User: What is the target, and where is its site?

Model: It is a bacterial Rieske domain-containing protein, possibly one domain of a longer chain. The site spans several strands and adjoining loops, mixing hydrophobic side chains with polar and charged ones. Every structure and binding effect here is computed, not measured.

User: The target sequence is: MTENNEIIRIQIPDDLLTYGIACITFEEQDIVILSHDNEYRAIERWCPHEDGDLGEGLMFGKHIKCPIHGYIFELDKGQCLNQLNMRAQIYEVEIDSQELILRKIA

The starting design, an 85-residue minibinder, is: MSRSRSSRRREREQNLEAVRRSFDALDDLKDEIIAFERAGLTGSPLYREYREDYRNLLRFVDRLVRQNGFDFLDERVARAIRFAQ

Predicted structure:
Amino acid sequence: MTENNEIIRIQIPDDLLTYGIACITFEEQDIVILSHDNEYRAIERWCPHEDGDLGEGLMFGKHIKCPIHGYIFELDKGQCLNQLNMRAQIYEVEIDSQELILRKIA
Amino acid sequence: MSRSRSSRRREREQNLEAVRRSFDALDDLKDEIIAFERAGLTGSPLYREYREDYRNLLRFVDRLVRQNGFDFLDERVARAIRFAQ
């Protein structure tokens, strides 16, 4: 088990380059990576409400909608728009050559 | 017995912030809707889903604005309603 300061390094997924969205798993962390406006963002894959698959969600701008119950999360801090006490885990994403560097945001 | 003044103020502030964040999402949805219209893709199921999501989120926003008396947002809500139609 690692601390919240863990850095996740991965190769850029082909799906991210092709479709603007990709799912990865790193040490039991399932993460959705999204591309918008030449920026990458990342959010935990399983919706905090009832584990809806955000990897199957609808992306629009800096938001993603869960396909199960329609909860919408903004991608900077993970705040749910239609349930104020719900927040999803966000990761900062940086590009380093051919890799992505992810860090959890608190 | 009524709720405390600080609790009511905090709730009102949270609701206003929720409305503001929701307008950001409505703007992002509007951008997608306009992009599909400019590309001639209005027959797409994805376009239909964007339009439905816009209406649903707008309904939520309209309810919050009315319930909290945020009258200064009435014109912003009206503009969004006209776009949704």
């Amino acid at each position: 088990m690692t601390e919240n300061n863990e850095i996740i390094r991965i190769q850029i997924p082909d799906d991210l380059l092709t479709y603007g969205i990709a799912c990865i798993t790193f040490e039991e962390q399932d993460i959705v990576i999204l591309s918008h406006d030449n920026e990458y963002r990342a959010i935990e894959r399983w919706c905090p409400h009832e584990d809806g698959d955000l990897g199957e969600g609808l992306m629009f701008g800096k938001h993603i909608k869960c396909p199960i119950h329609g909860y919408i999360f903004e991608l900077d801090k993970g705040q749910c728009l239609n349930q104020l006490n719900m927040r999803a885990q966000i990761y900062e994403v940086e590009i380093d050559s051919q890799e992505l560097i992810l860090r959890k945001i608190a | 017995m009524s709720r405390s003044r600080s609790s009511r103020r905090r709730e009102r502030e949270q609701n206003l912030e929720a409305v503001r964040r929701s307008f950001d999402a409505l703007d992002d949805l509007k951008d997608e809707i306009i992009a599909f219209e400019r590309a001639g893709l209005t027959g797409s199921p994805l376009y239909r889903e964007y339009r439905e999501d816009y209406r649903n989120l707008l309904r939520f926003v309209d309810r919050l604005v009315r319930q909290n008396g945020f009258d200064f947002l009435d014109e912003r809500v009206a503009r969004a309603i006209r776009f949704a139609q």

How do they meet?

Model: The binder's first helix runs from the target's Leu84 past His63 to Phe60, while its second lies against the target's Leu58 and Lys65. Each candidate carries substitutions in the binder and is compared with the baseline, the best design so far.

User: In which direction does A25S/D28E push binding?

Model: Sharply downward, by prediction, with no reliable pose. In the baseline, Ala25 rests on the target's His63, while Asp28 hydrogen-bonds to that histidine and the Lys62 backbone. Added polarity or length may disturb this patch.

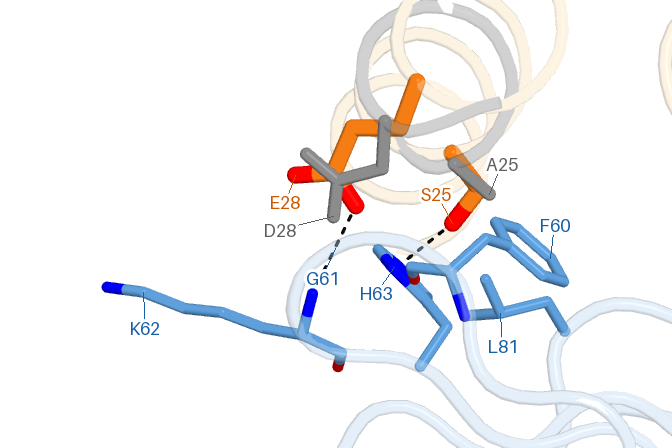
A25S/D28E near the target's Phe60, Lys62 and His63, with old side chains gray, new ones orange and target residues blue. Dashes in these pictures mark polar contacts in a single prediction; the text follows the consensus of the predictions, so the two can differ.

User: Will the target be bound less tightly after L29W/L57E?

Model: No, about equally tightly in the model, so the baseline stands. Trp29 keeps leucine's contact with the target's Phe60 and adds Ile72; Glu57 grazes the target's Leu81. Binder Arg21 loses that leucine and Tyr50 loses Phe60, perhaps cancelling the gains.

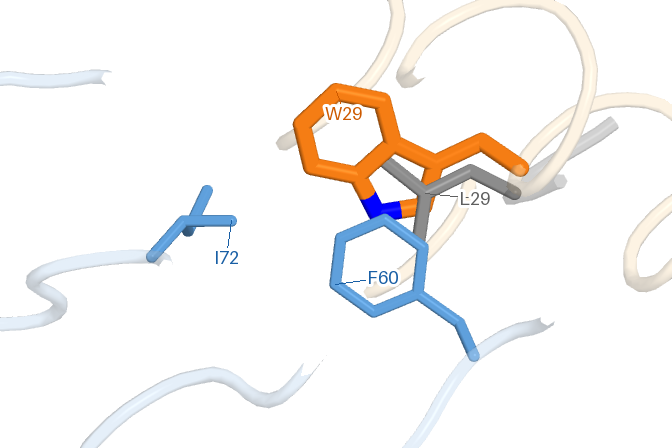
L29W beside the target's Phe60 and Ile72.

User: What verdict would you give A18V/A25H for binding the target?

Model: Very unfavourable; predicted binding plunges and the pose is uncertain. The original alanines touch the target's Leu84 and His63, respectively. Both replacements are bulkier, so crowding is plausible, though either could be responsible.

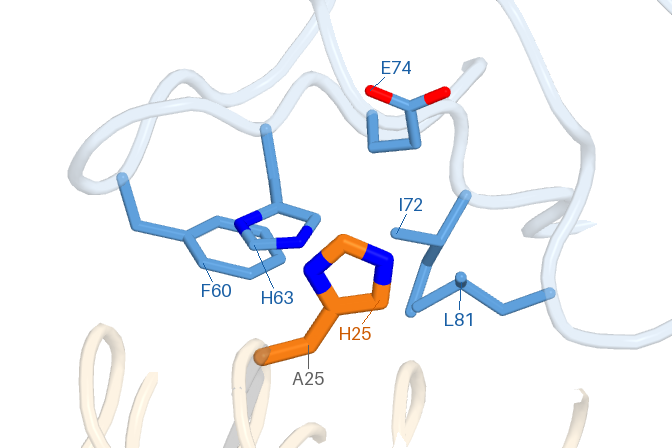
A25H, laid onto the baseline's pose, near the target's Phe60, His63 and Ile72.

User: Which way does R21Y/L29H move binding?

Model: Far downward, with no dependable pose predicted. Arg21 normally lies against the target's Gln79 and Leu81, and Leu29 against its Phe60. A rigid tyrosine may fit less readily than flexible arginine, and histidine is a more polar partner for that phenylalanine.

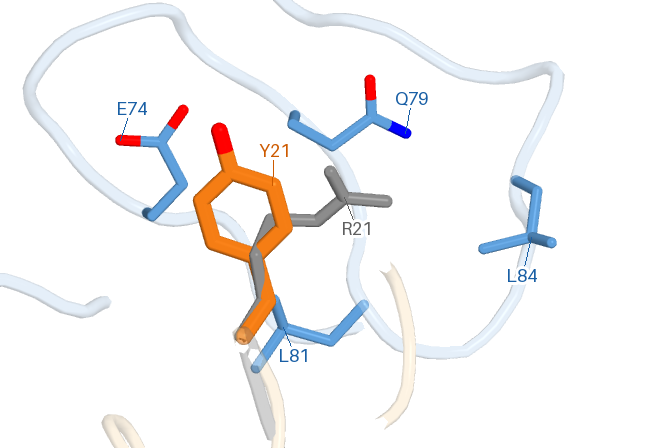
R21Y, laid onto the baseline's pose, near the target's Glu74, Gln79 and Leu81.

User: Does R21E/E32D loosen the hold on the target?

Model: Yes, greatly, according to the prediction. Unlike arginine, Glu21 hydrogen-bonds to the target's His63, but it brings negative charge close to the target's Glu74, which probably repels it. The shorter Asp32 only brushes the target's Phe60, and binder Tyr50 loses that ring.

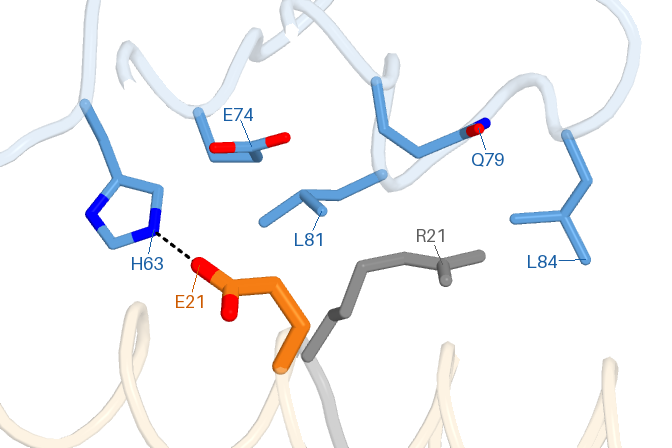
R21E among the target's His63, Glu74 and Leu81.

User: How would you judge L46Q/E49V?

Model: Unfavourable; computed binding goes down. Gln46 scarcely reaches the target's Leu58, which leucine covers in the baseline. Val49 still touches Leu58 but cannot form glutamate's salt bridge with the target's Lys65. Either loss could matter.

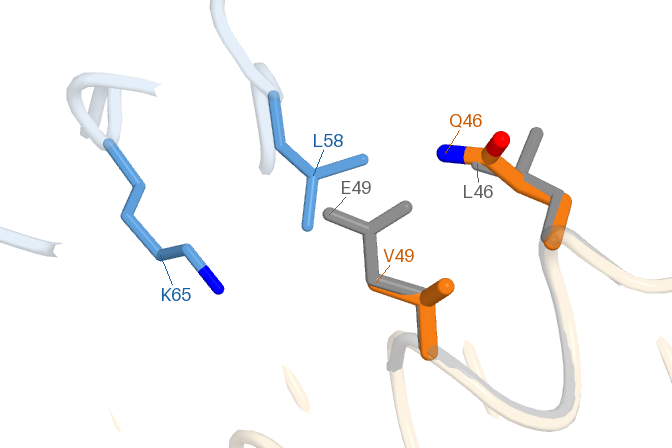
L46Q/E49V beside the target's Leu58 and Lys65.

User: Where does R21N/A25T take binding?

Model: Steeply down in the prediction, without a trustworthy pose. Asparagine may be too short to replace arginine against the target's Gln79 and Leu81, while branched threonine may crowd the target's His63 where alanine fits.

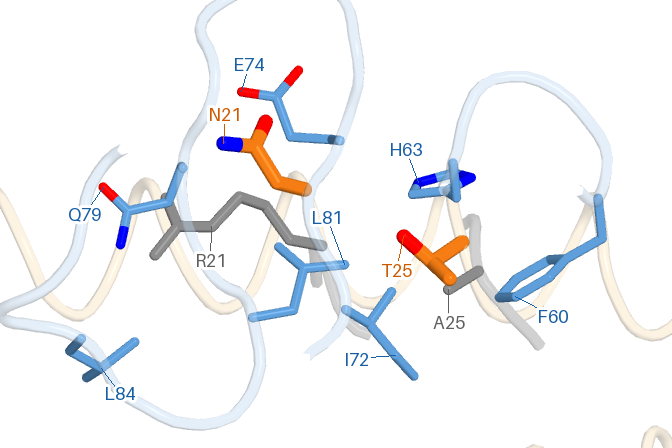
R21N/A25T near the target's His63, Glu74, Gln79 and Leu81.

User: Will the target be bound less tightly after A18I/R21K?

Model: No, more tightly by prediction, and this candidate becomes the baseline. Ile18 extends alanine's contact with the target's Leu84 to Gln79 and Leu81. Lys21 trades arginine's contacts for a salt bridge with the target's Glu74. The binder's own Phe60 also reaches the target's Leu84, while binder Glu32 and Tyr50 loosen around the target's Phe60. Added packing and charge pairing may both contribute.

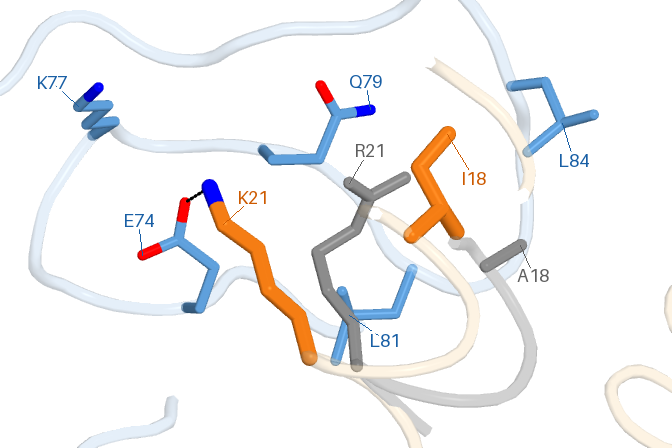
A18I/R21K beside the target's Glu74, Gln79, Leu81 and Leu84.

User: What is the verdict on K21E/E49L?

Model: Strongly unfavourable; modelled binding falls. Glu21 turns the salt bridge with the target's Glu74 into a meeting of like charges, and Leu49 loses the target's Leu58 and Lys65. A new salt bridge from binder Glu17 to the target's Lys77 evidently cannot compensate.

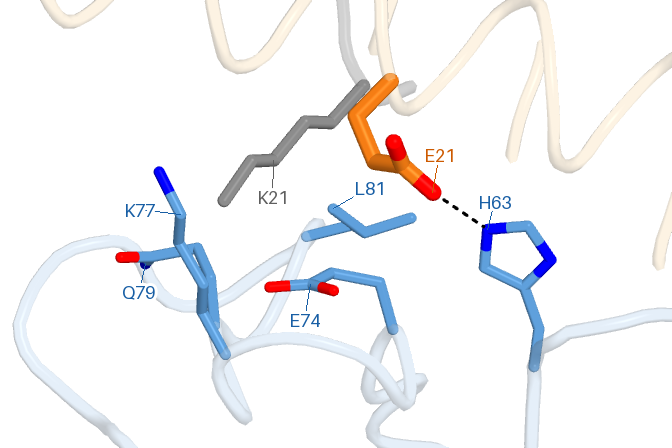
K21E near the target's His63, Glu74 and Lys77.

User: In which direction does A25L/F60I push binding?

Model: A long way down, the model suggests. Leu25 reaches beyond the target's His63 to its Phe60, Ile72 and Leu81, while Ile60 keeps phenylalanine's partners, the target's Asn82 and Leu84. However, binder Asp28 loses its bond to the target's Lys62 backbone, and Ile18 leaves the target's Leu84. Leucine may be wedging the helix out of place.

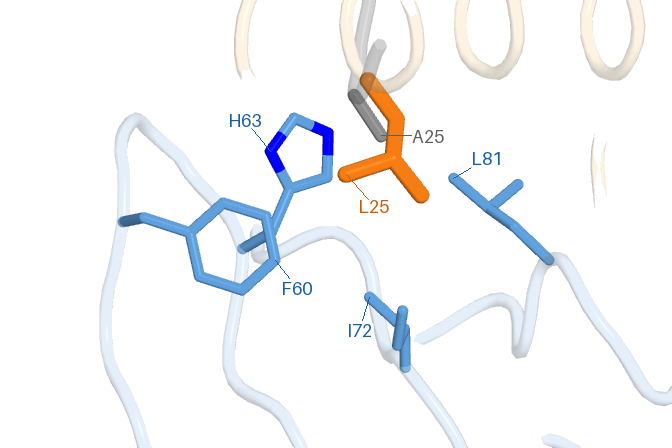
A25L among the target's Phe60, His63, Ile72 and Leu81.

User: Is the target held less tightly with A25V/D28S?

Model: Yes, predicted binding is much weaker, and no convincing pose emerges. Valine adds bulk where alanine meets the target's His63, and serine may be too short to reproduce aspartate's hydrogen bonds to the target's Lys62 and His63.

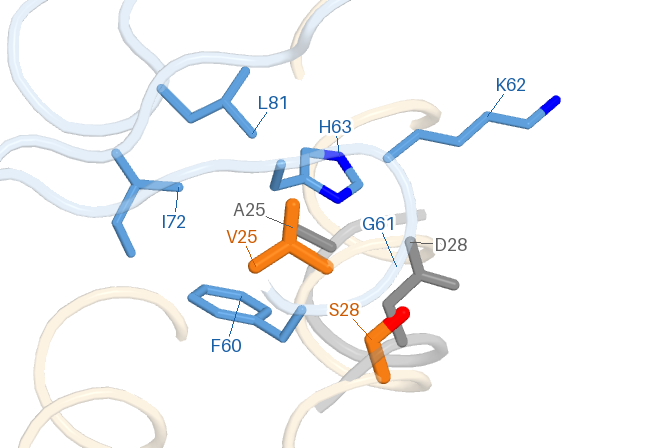
A25V/D28S near the target's Phe60, Lys62 and His63.

User: What verdict would you give Q14F/F60T?

Model: Favourable; predicted binding goes up, making this the new baseline, with A18I/R21K retained. Gln14 has no steady target contact, whereas Phe14 lies on the target's Gln79 and Leu84. Thr60 gives up the target's Asn82 and Leu84 and just skims its Leu81, which binder Lys21 now touches. The new ring may cover Leu84 better than the old one, though neither substitution is seen alone.

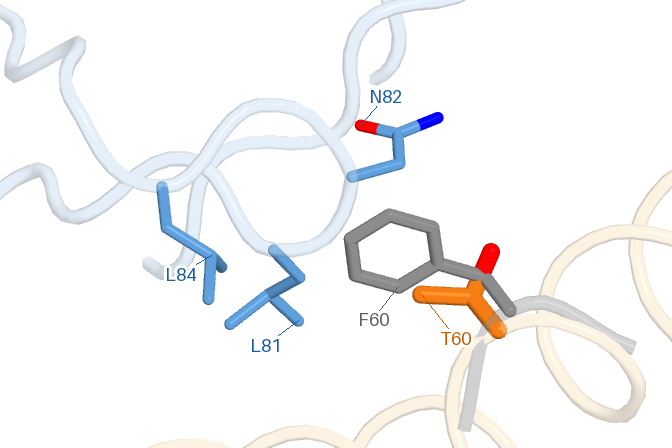
F60T near the target's Leu81, Asn82 and Leu84.

User: Which way does A25S/E49S send binding?

Model: Sharply downward in the model. Ser25 still touches the target's His63, but Ser49 leaves the target's Leu58 and offers its Lys65 a hydrogen bond instead of a salt bridge. Binder Lys21 also slips off the target's Leu81. A neutral hydroxyl probably substitutes poorly for the charge.

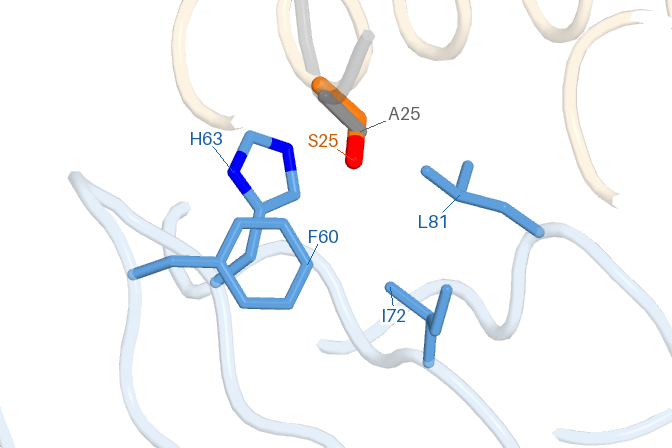
A25S beside the target's Phe60, His63 and Ile72.

User: Will binding be weaker after A25L/E49Q?

Model: Yes, far weaker by prediction, with the pose left in doubt. Leucine again enlarges the small side chain facing the target's His63, and glutamine removes the charge that pairs with the target's Lys65. Their effects cannot be separated.

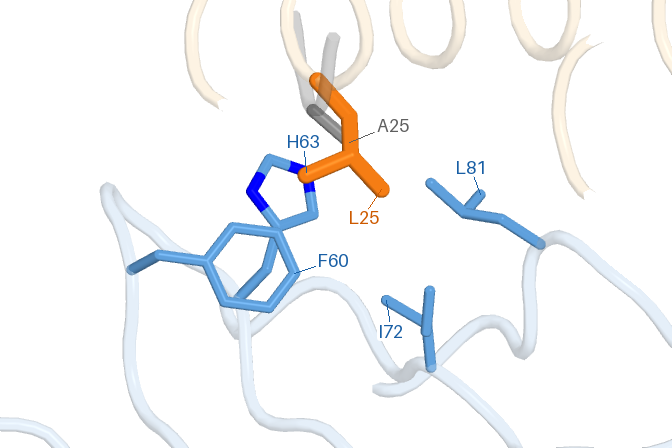
A25L near the target's Phe60, His63, Ile72 and Leu81.

User: How does E32V/L46K rate?

Model: Unfavourably; expected binding declines. Val32 settles against the target's Phe60, which the baseline's glutamate only grazes, and Lys46 keeps leucine's contact with the target's Leu58. The contacts don't explain the decline, though a charged side chain may suit that leucine less well.

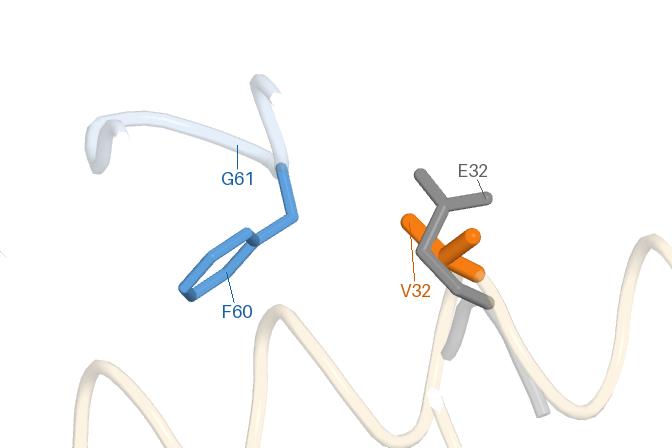
E32V beside the target's Phe60 and Gly61.

User: In which direction does D28E/E49D move binding?

Model: Steeply downward, as computed. Glu28 preserves aspartate's hydrogen bonds to the target's Lys62 and His63. Asp49 keeps glutamate's charge, yet loses the salt bridge with the target's Lys65 and hardly meets its Leu58. Reach seems to matter there as well as charge.

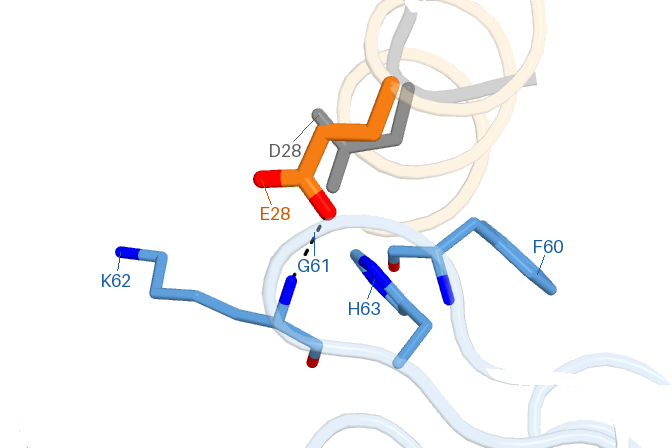
D28E beside the target's Phe60, Gly61, Lys62 and His63.

User: Will the target be bound less tightly after D28E/L46F?

Model: Yes, less tightly in the prediction. Phe46 takes over leucine's contact with the target's Leu58. Glu28 keeps the hydrogen bonds but leaves the target's Phe60, and binder Lys21 loses the target's Leu81. The larger side chains may shift the fit.

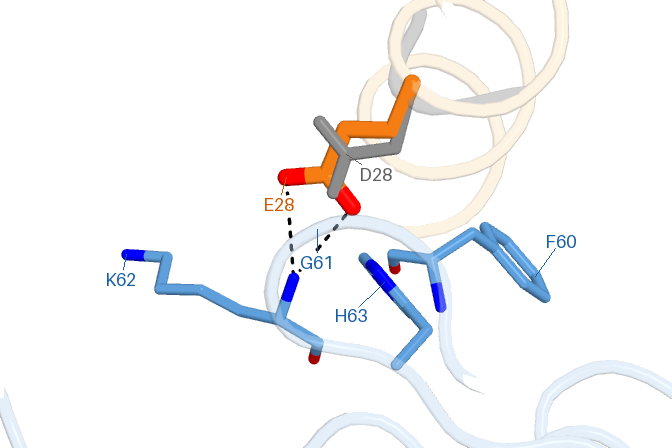
D28E near the target's Phe60, Lys62 and His63.

User: And your verdict on D28E/D53A?

Model: Very unfavourable; predicted binding drops heavily. Glu28 retains aspartate's contacts, and binder Leu57 gains the target's Ile72. Ala53 still touches the target's Lys65 but cannot form aspartate's salt bridge, a likely cost, although D28E may contribute.

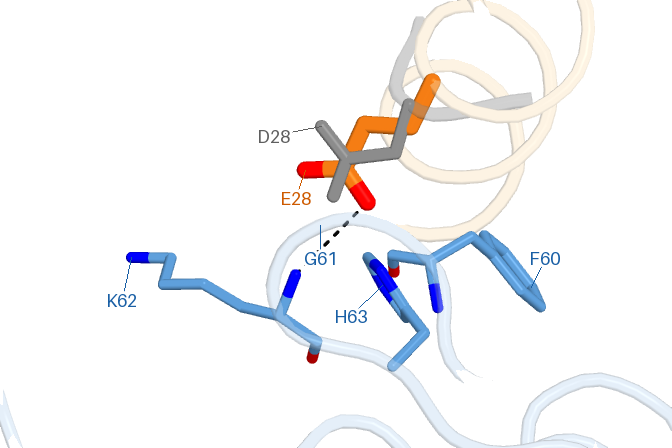
D28E with the target's Gly61, Lys62 and His63.

User: Where does K21I/D28F push binding?

Model: Far down, by prediction. Ile21 still lies against the target's Glu74 and Leu81, but without lysine's salt bridge. Phe28 covers the target's Phe60 and Gly61, but without aspartate's hydrogen bonds. Hydrophobic contact apparently cannot replace these polar interactions.

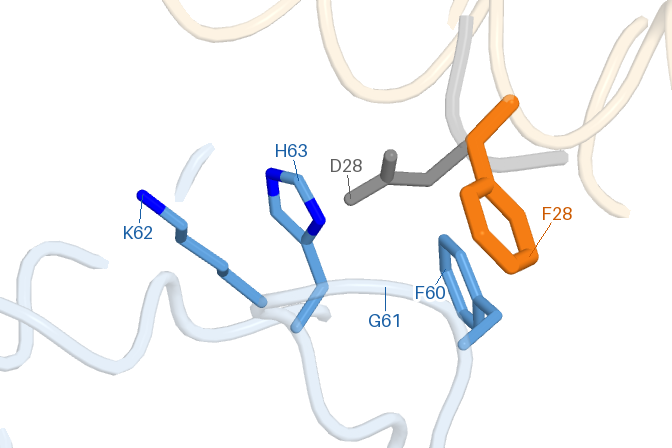
D28F near the target's Phe60, Gly61, Lys62 and His63.

User: Which design is best overall?

Model: The one carrying Q14F/A18I/R21K/F60T. It is predicted to bind far better than the starting design, with a confidently modelled interface.

Its sequence is: MSRSRSSRRREREFNLEIVRKSFDALDDLKDEIIAFERAGLTGSPLYREYREDYRNLLRTVDRLVRQNGFDFLDERVARAIRFAQ

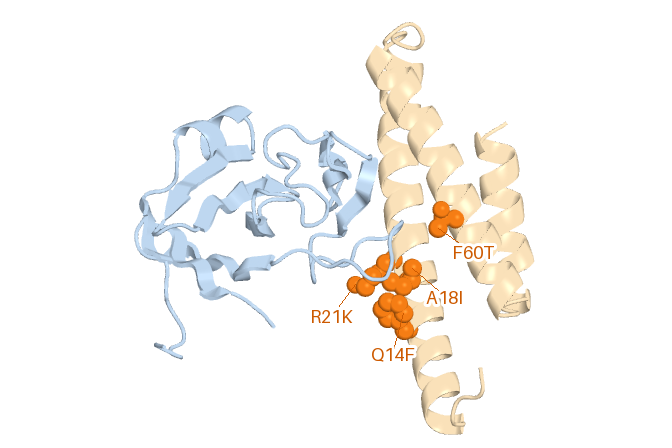
The final complex, with the target pale blue, the binder pale orange and side chains that differ from the start as orange spheres.

User: What does this target want from a binder?

Model: The predictions favor hydrophobic packing anchored by well-placed charges. On the first helix, they favor large nonpolar side chains, Phe14 and Ile18, over the target's Gln79 and Leu84, and Lys21 opposite its Glu74. Tiny Ala25 suits the target's His63, Asp28 hydrogen-bonds to that histidine and the Lys62 backbone, and hydrophobic Leu29 covers the target's Phe60.

On the second helix, they favor Leu46 and Tyr50 against the target's Leu58, with acidic Glu49 and Asp53 pairing with its Lys65. Binder Leu64 adds cover on the target's Leu84, while a small threonine suffices at binder position 60 when Phe14 is present.

They argue against an acid at binder position 21, anything larger than alanine at 25, replacing Asp28 or Leu46, shortening Glu49, and removing the charge at 49 or 53. Because the substitutions come in pairs, each of these preferences is an inference from the overall pattern.